The target was an HTH luxR-type domain-containing protein, possibly a single domain of it, with this sequence: MTARPENCVDLSAVGDDDRKILNLLYAGFSDASIARRLGVGHRTVQRRVQRLMEQLRANGRVALGARAQELGLLRAMRPPYETGGHPLERTPSRNP

The starting binder was an antibody Fv with these chains: VH: QVHLVQSGAEVKKPGASVKVSCKASGYIFTDFHMHWVRQAPGQRLEWMGWINPEDGETRYSQKFQDRVTITRDTSASTAYMELSSLRSEDTAVYYCALPSIEEPSGAIGIWGQGTMVTVSS VL: DIVMTQSPDSLAVSLGERATINCKSSQNLTDSRSGITFLAWYQQKPGQPPKLLFYWASYRASGVPDRFSGSGSGTDFTLTISSLQAEDVAVYYCHQFYNGIPTFGGGTKVEIK

Folding the sequences together gives this model.
Amino acid sequence: MTARPENCVDLSAVGDDDRKILNLLYAGFSDASIARRLGVGHRTVQRRVQRLMEQLRANGRVALGARAQELGLLRAMRPPYETGGHPLERTPSRNP
Amino acid sequence: QVHLVQSGAEVKKPGASVKVSCKASGYIFTDFHMHWVRQAPGQRLEWMGWINPEDGETRYSQKFQDRVTITRDTSASTAYMELSSLRSEDTAVYYCALPSIEEPSGAIGIWGQGTMVTVSS
Amino acid sequence: DIVMTQSPDSLAVSLGERATINCKSSQNLTDSRSGITFLAWYQQKPGQPPKLLFYWASYRASGVPDRFSGSGSGTDFTLTISSLQAEDVAVYYCHQFYNGIPTFGGGTKVEIK
Repeated sequence: MTARPENCVDLSAVGDDDRKILNLLYAGFSDASIARRLGVGHRTVQRRVQRLMEQLRANGRVALGARAQELGLLRAMRPPYETGGHPLERTPSRNP
Repeated sequence: QVHLVQSGAEVKKPGASVKVSCKASGYIFTDFHMHWVRQAPGQRLEWMGWINPEDGETRYSQKFQDRVTITRDTSASTAYMELSSLRSEDTAVYYCALPSIEEPSGAIGIWGQGTMVTVSS
Repeated sequence: DIVMTQSPDSLAVSLGERATINCKSSQNLTDSRSGITFLAWYQQKPGQPPKLLFYWASYRASGVPDRFSGSGSGTDFTLTISSLQAEDVAVYYCHQFYNGIPTFGGGTKVEIK
């Protein structure tokens, strides 16, 4: 493991709309699909993805996803934790 | 502050066309789709279509696709919805609407004031 | 098109009591990869355009009071008003936008008993 970068990323510059884009990218949606689902222009998605790569110091989209996960920017979109598979003991999923 | 200001009420005869305008301000017009939704008196909301103002791409509801045309003028930050071959059942309030600008989710969050279109003989 | 079915069509609730509105979709609105549910709730008062209450089923829109809650995933969704107030008298709609072709439920009118 390497030490964290000397210059920490300023997460206050990552808005909630940018976090929604990150979550959709992580889920595997294309820019065009993200655009339609968020009701924004395709170029708007491309521009915001590029800005996010710069802000998170990611050299590409795979790196962007890894950085977003590392920095805790992906909201609780994961499946709920499994507690052994018994229906009576399952923990309900939560949205943050 | 985001504003959607629609053209005024219209009274039309069956067979005519109507063109409703929606002037947008307070955001980057080309960054967001513009939706058109109507509501006949006492009826549910009906989505008619959207336009991507950036490139003019449109998507229409199957119900309206043969009669509706959605356009925009980016220099005027204005979208238009034209409905042709009007019938009495087209009497409704017509809304332009946007996704929420600050927290886009795809859900419509900002609505124009509505334009009443009355179709009667 | 994805059909949205709301129940009940109307609901009378005493002030301060709980109101529960149900919505069912003809198709699964939850994307299994992301866990995102493409469902929204709206409040509409007479003579006004709709106001967004919730998006993605349970994410609260700005300015929506805490007494409102949205829940559900897949095909079954609920809007709850924990303690009804006079200003909550309105028609409530669910709305899906899963594939870029939105549809709306038929509405639930909430009244004071």

The site combined helices and loops. One stretch of the target ran from acidic D16 and D17 past K20 and L24 to F29. A second, from A35 to R48, was rich in arginine and included a short loop, G39, V40 and G41. R75 and M77 lay in a later loop.

Residues are numbered sequentially along each chain, not by an antibody scheme. Binder residues carry the label VH or VL, and unlabelled residues belong to the target. All structures and outcomes were computed rather than measured, with each effect judged by comparing predicted interfaces. Every trial was built on the best design so far, called the current lead, and compared with it.

Trial 1 made the substitution VL F38->W in CDR-L1, and predicted affinity rose. The starting design could not be placed reliably on the target, so there were no old contacts to compare. In the new model the tryptophan lay against R37. Its broad indole ring suits the long chain and flat charged end of an arginine, and may have given the binder an anchor. This design became the current lead.

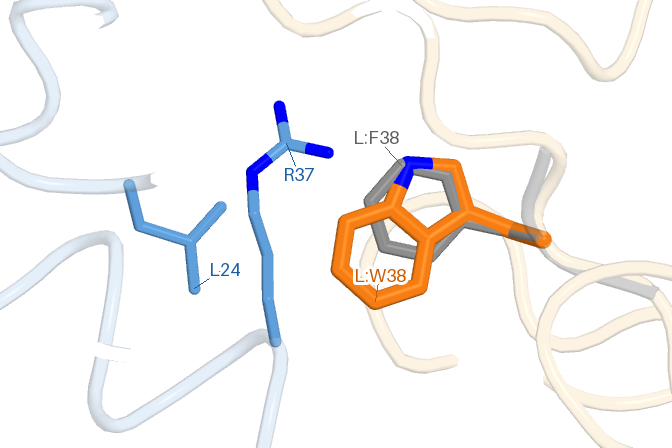
VL F38->W is shown near target L24 and R37, with the old binder laid onto the new pose, the old side chain gray, the new one orange and the target's residues blue. Dashes in these pictures mark polar contacts in a single prediction; the text counts only contacts that most of the models share.

Trial 2 combined VH H33->Y in CDR-H1 with VL D31->E in CDR-L1, and the modelled interaction got stronger. The tyrosine kept the histidine's contacts with G39 and V40, including a main-chain hydrogen bond to G39, and also reached R36. The glutamate, one carbon longer than aspartate, stayed against F29 and added a salt bridge to R37. The pose shifted as well: VH E54 gained a hydrogen bond to the R43 backbone and VH P104 met V40, while VH D31 lost its packing against T44. Extra reach plausibly helped at both positions, but neither substitution could be credited alone. Both were carried forward.

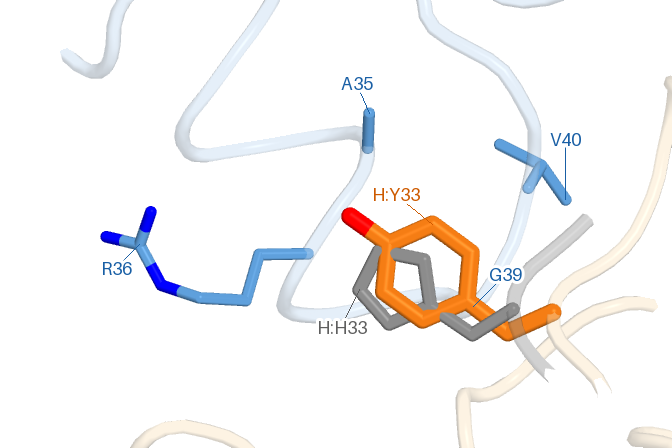
VH H33->Y is shown with target A35, R36, G39 and V40.

Trial 3 paired VH Y33->W with VH S105->L in CDR-H3, a combination predicted to diminish binding. Tryptophan made the same contacts as tyrosine. Where serine had only grazed K20, R37 and L38, leucine pressed against D17, L38 and V40 and hydrogen-bonded to D17 through its backbone. However, VH P104 lost its hold on K20 and V40, and VL Y55 left K20. Added bulk may have displaced useful neighbours, though either substitution could have been responsible. Neither was kept.

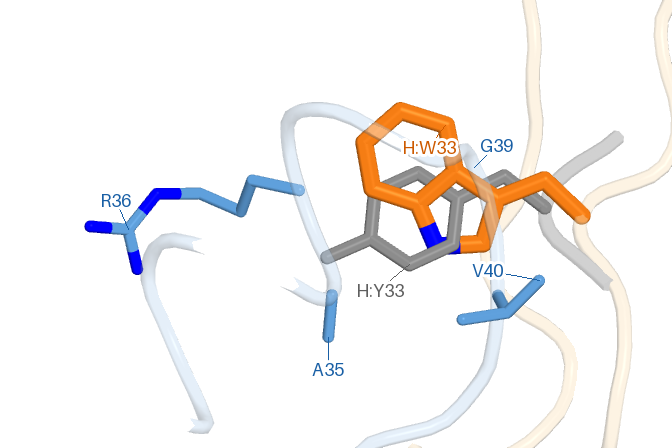
VH Y33->W is shown beside target A35, R36, G39 and V40.

With VH D31->P in CDR-H1, trial 4, predicted affinity fell. The aspartate had made a main-chain hydrogen bond with G41, a hydrogen bond to T44 and a salt bridge with R47. Proline preserved only the G41 bond, and hydrogen bonds from VH E54 to R43 and from VH P104 to K20 also disappeared. The likely lesson was that this basic helix favored an acidic partner, although proline's rigidity may have contributed. The aspartate stayed.

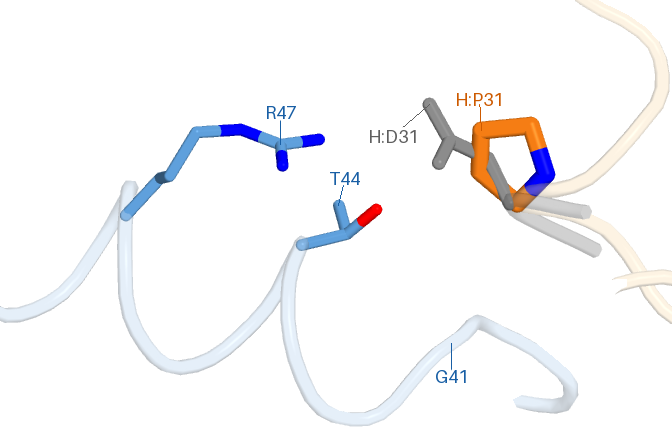
VH D31->P is shown with target G41, T44 and R47.

Trial 5, VL Y98->F in CDR-L3, left predicted affinity about the same. Neither ring touched the target consistently, so removing the hydroxyl apparently cost nothing at the interface. The current lead was retained.

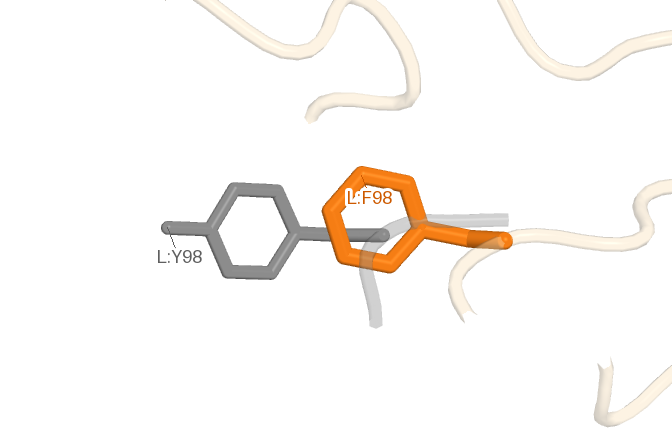
VL Y98->F is shown, with no target residue close enough to be drawn.

Trial 6 tested VL G100->A in the same loop, and the modelled interaction held steady. Glycine had just brushed R36, and alanine made no lasting contact. The position seemed peripheral, and the methyl group was not adopted.

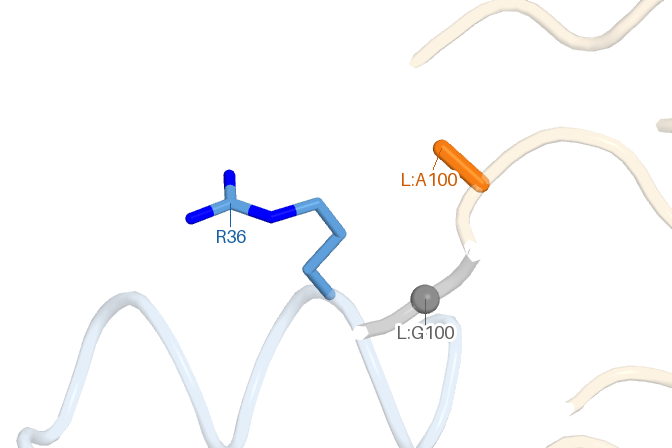
VL G100->A is shown near target R36.

In trial 7, VH G106->A in CDR-H3 weakened the modelled interaction. Both residues formed a main-chain hydrogen bond with L38, and alanine even added packing against it, so the contacts did not explain the loss. Glycine can adopt backbone angles that other residues find costly, and this close approach may have needed that freedom. Glycine was kept.

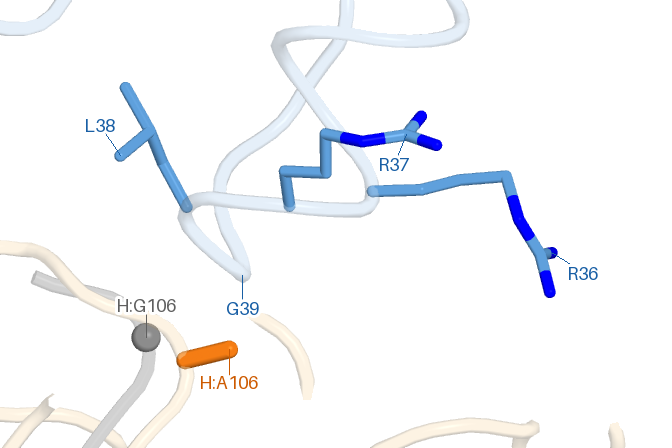
VH G106->A is shown with target R36, R37, L38 and G39.

Trial 8 introduced VH Y33->F, with little change in predicted affinity. Phenylalanine reproduced the contacts with R36, G39 and V40, suggesting that the hydroxyl was dispensable. Nearby, VH E57 gained a salt bridge to R36, but VH R59 brought its positive charge close to that arginine and VH P104 lost V40. Tyrosine remained in the current lead.

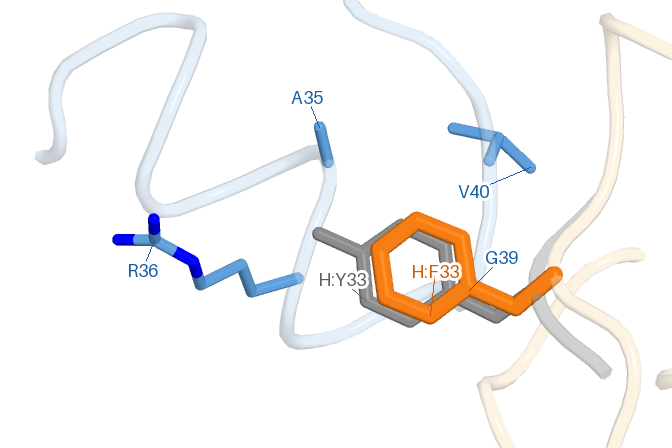
VH Y33->F is shown against target A35, R36, G39 and V40.

Trial 9 made two CDR-L1 substitutions, VL G35->S and VL I36->R, and predicted affinity dropped. Glycine had skimmed M77, R78 and P79, whereas serine made no stable contact. Isoleucine had rested on L24, but arginine only grazed N23, and VL Y55 lost K20. A charged side chain is a poor match for a leucine surface, yet the loss of glycine could also have mattered. Both were discarded.

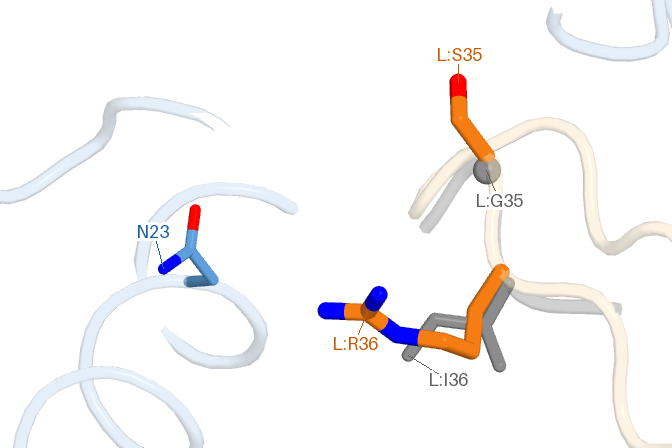
VL I36->R and VL G35->S are shown near target N23, with the old binder laid onto the new pose.

Trial 10 tried VL I36->L alone, and the modelled interaction was essentially unchanged. Leucine touched L24 and M77 only lightly, and VH E54 lost its packing against R43. Snug contact with L24 therefore seemed unnecessary, at least while the side chain stayed hydrophobic. Isoleucine was retained.

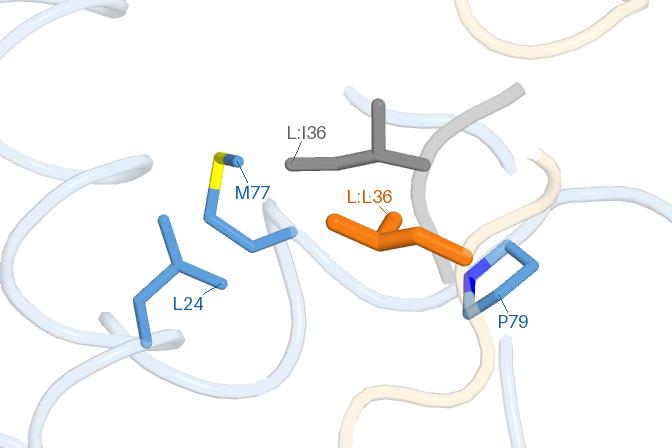
VL I36->L is shown with target L24, M77 and P79.

VL Y59->H in CDR-L2, trial 11, made no clear difference to predicted binding. Tyrosine had hydrogen-bonded to the A76 backbone, while the shorter histidine merely brushed K20. VH P104 also lost its bond to K20, and VL W56 left M77. These contacts apparently carried little weight in this pose, and the current lead stood.

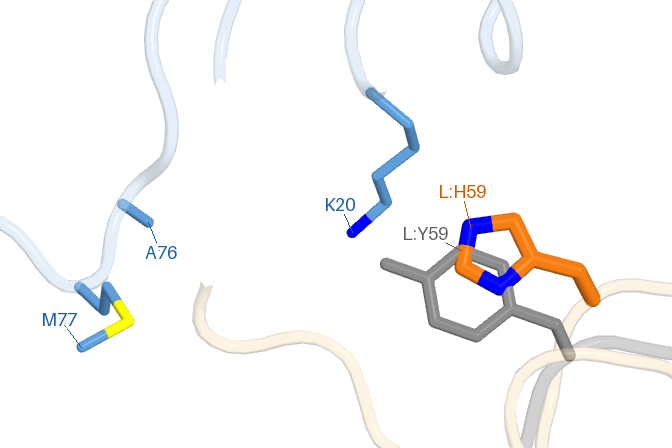
VL Y59->H is shown near target K20, A76 and M77.

Trial 12 placed VH P104->E in CDR-H3, and predicted affinity stayed level. Proline had touched D17 and V40, with a backbone hydrogen bond to K20. Glutamate gave up V40 and K20 and formed a salt bridge with R48, but also set its negative charge beside D17. Gains and losses may have cancelled, and proline was kept.

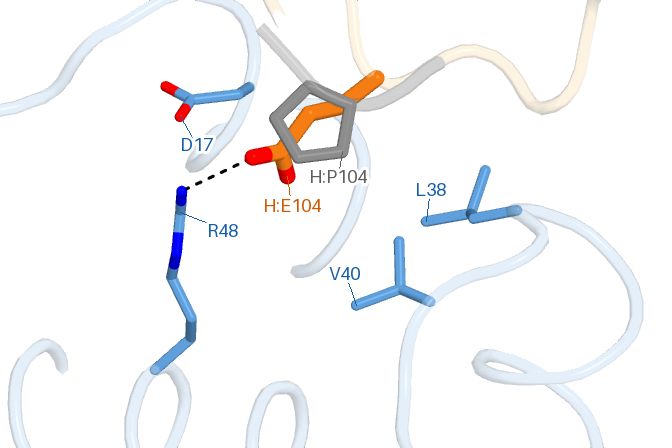
VH P104->E is shown among target D17, L38, V40 and R48.

Trial 13 reversed the neighbouring charge with VH E103->R, which was predicted to boost binding. Glutamate had made only glancing contact with D17 and K20, whereas arginine lay against D17 and formed a salt bridge with it. Replacing an acid near D17 with a base was the likely benefit. The pose also shifted, bringing VL S34 onto L24, the VH D31 backbone into a hydrogen bond with T44, and VH R59 near the like charge of R36. VH P104 and VL Y55 lost contacts with K20, and VH E54 lost packing against R43. This design became the current lead.

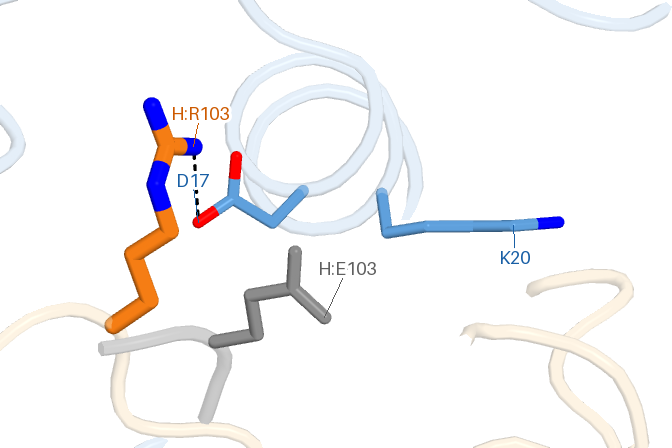
VH E103->R is shown with target D17 and K20.

Trial 14 joined VH E54->Y in CDR-H2 to VL W56->V in CDR-L2, and the modelled interaction got weaker. The glutamate had touched G41, hydrogen-bonded to the backbone of H42 and R43, and formed a salt bridge with R43. Tyrosine only skimmed R43. Valine kept the tryptophan's contact with K20 but not with D17. In the shifted pose VH P104 met R48 and VL W38 met K20, while VL Y59 left K20. A carboxylate suits the exposed backbone amides at the start of a helix, so its removal was a plausible cause, but the smaller VL side chain could not be ruled out. Neither substitution was carried forward.

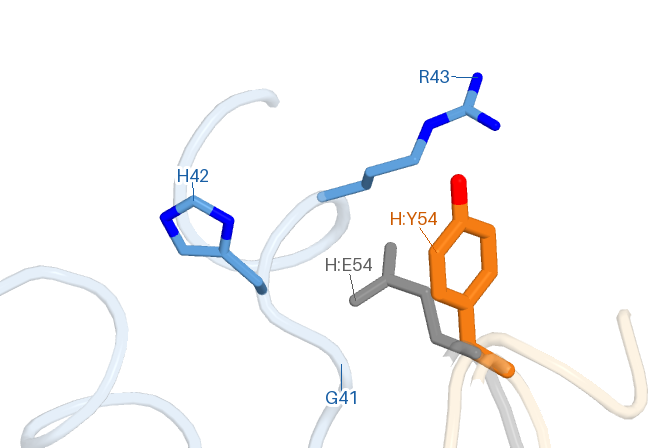
VH E54->Y is shown beside target G41, H42 and R43.

For trial 15, VL R33->K in CDR-L1, predicted affinity was about the same. Lysine kept the packing against A27 and F29 but lost arginine's hydrogen bond to the A27 backbone, which suggested that this bond added little. Arginine stayed.

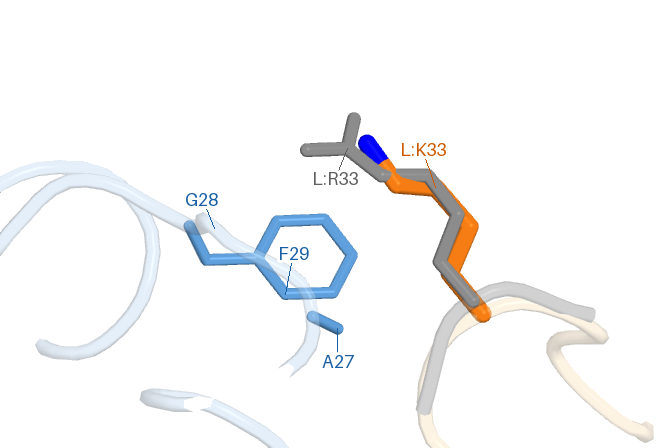
VL R33->K is shown with target A27, G28 and F29.

Trial 16, VH Y33->S, lowered predicted affinity. Serine kept its packing and main-chain bond with G39 but no longer reached R36 or V40. VL R33 also lost F29, and VL W38 lost L38. Since phenylalanine had been tolerated here, the missing ring probably mattered more than any polar group. Tyrosine was retained.

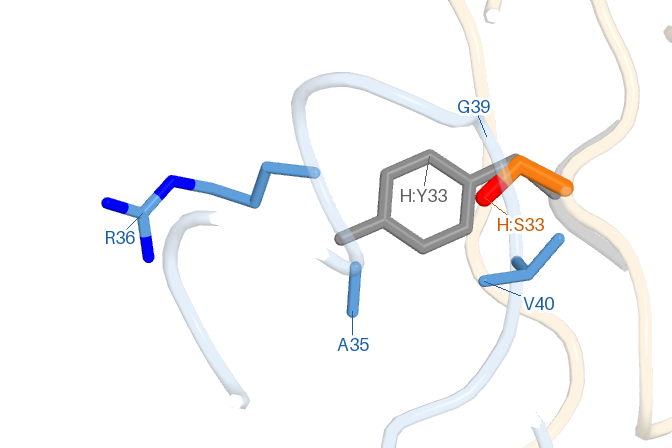
VH Y33->S is shown near target A35, R36, G39 and V40.

Trial 17 made VH F32->S in CDR-H1, and the modelled interaction strengthened. Phenylalanine had rested against V40, while serine instead hydrogen-bonded to the G39 backbone. Elsewhere the VH E102 backbone bonded to R48, VL W56 reached D16, and VL Y59 formed a hydrogen bond with K20. A small polar residue may have suited the exposed main chain of this loop and let other parts of the binder settle closer. The substitution joined the current lead.

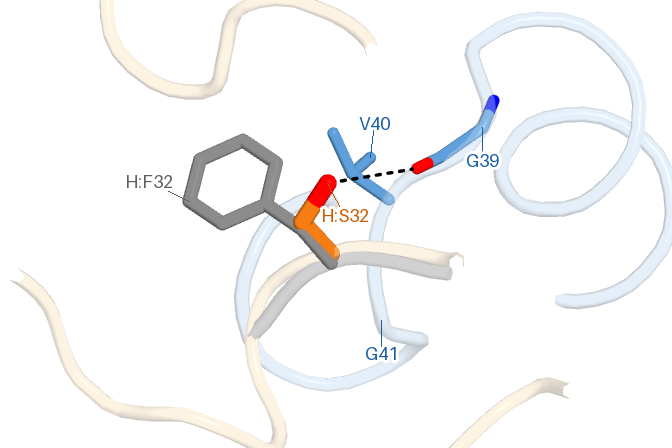
VH F32->S is shown with target G39, V40 and G41.

Trial 18 repeated VL R33->K on this new background, and predicted binding hardly moved. Lysine stayed against F29, losing the hydrogen bond to the A27 backbone while its own backbone bonded to R75. The two long, basic residues seemed interchangeable, and arginine was kept.

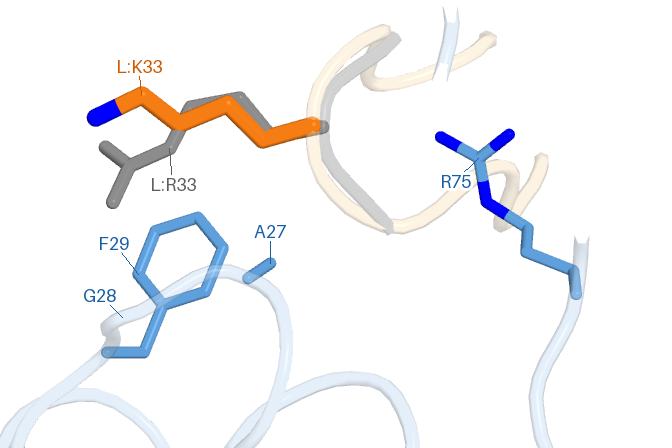
VL R33->K is shown among target A27, G28, F29 and R75.

The best design overall came from trial 17 and carried VH F32->S, VH H33->Y, VH E103->R, VL D31->E and VL F38->W. Its predicted binding was far stronger than that of the start, although the modelled interface was only moderately confident. Its sequences were: VH: QVHLVQSGAEVKKPGASVKVSCKASGYIFTDSYMHWVRQAPGQRLEWMGWINPEDGETRYSQKFQDRVTITRDTSASTAYMELSSLRSEDTAVYYCALPSIERPSGAIGIWGQGTMVTVSS VL: DIVMTQSPDSLAVSLGERATINCKSSQNLTESRSGITWLAWYQQKPGQPPKLLFYWASYRASGVPDRFSGSGSGTDFTLTISSLQAEDVAVYYCHQFYNGIPTFGGGTKVEIK

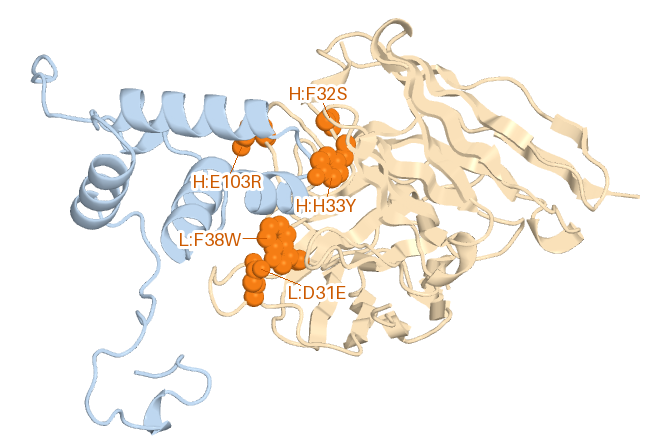
The whole final complex is shown with the target pale blue, the binder pale orange and the side chains that differ from the start as orange spheres.

Taken together, the predictions favored a close fit to the target backbone from L38 to G41, with a small hydrogen-bonding residue at VH 32, tyrosine or phenylalanine at VH 33, and glycine at VH 106. They favored tryptophan at VL 38 against R37 and L38, arginine at VH 103 opposite D17, and aspartate at VH 31 facing T44 and R47. Glutamates at VL 31, beside R37, and VH 54, beside the H42 and R43 backbone, also appeared suitable, though each was tested only alongside another substitution. VL 33 accepted either arginine or lysine, and VL 36 either isoleucine or leucine.

The predictions argued against proline at VH 31, shrinking VH 33 to serine, and adding even a methyl group at VH 106. Less certainly, they disfavored extra bulk at VH 105 and a positive charge at VL 36. Overall, they favored matching the target's local charges while leaving room to reach its exposed backbone.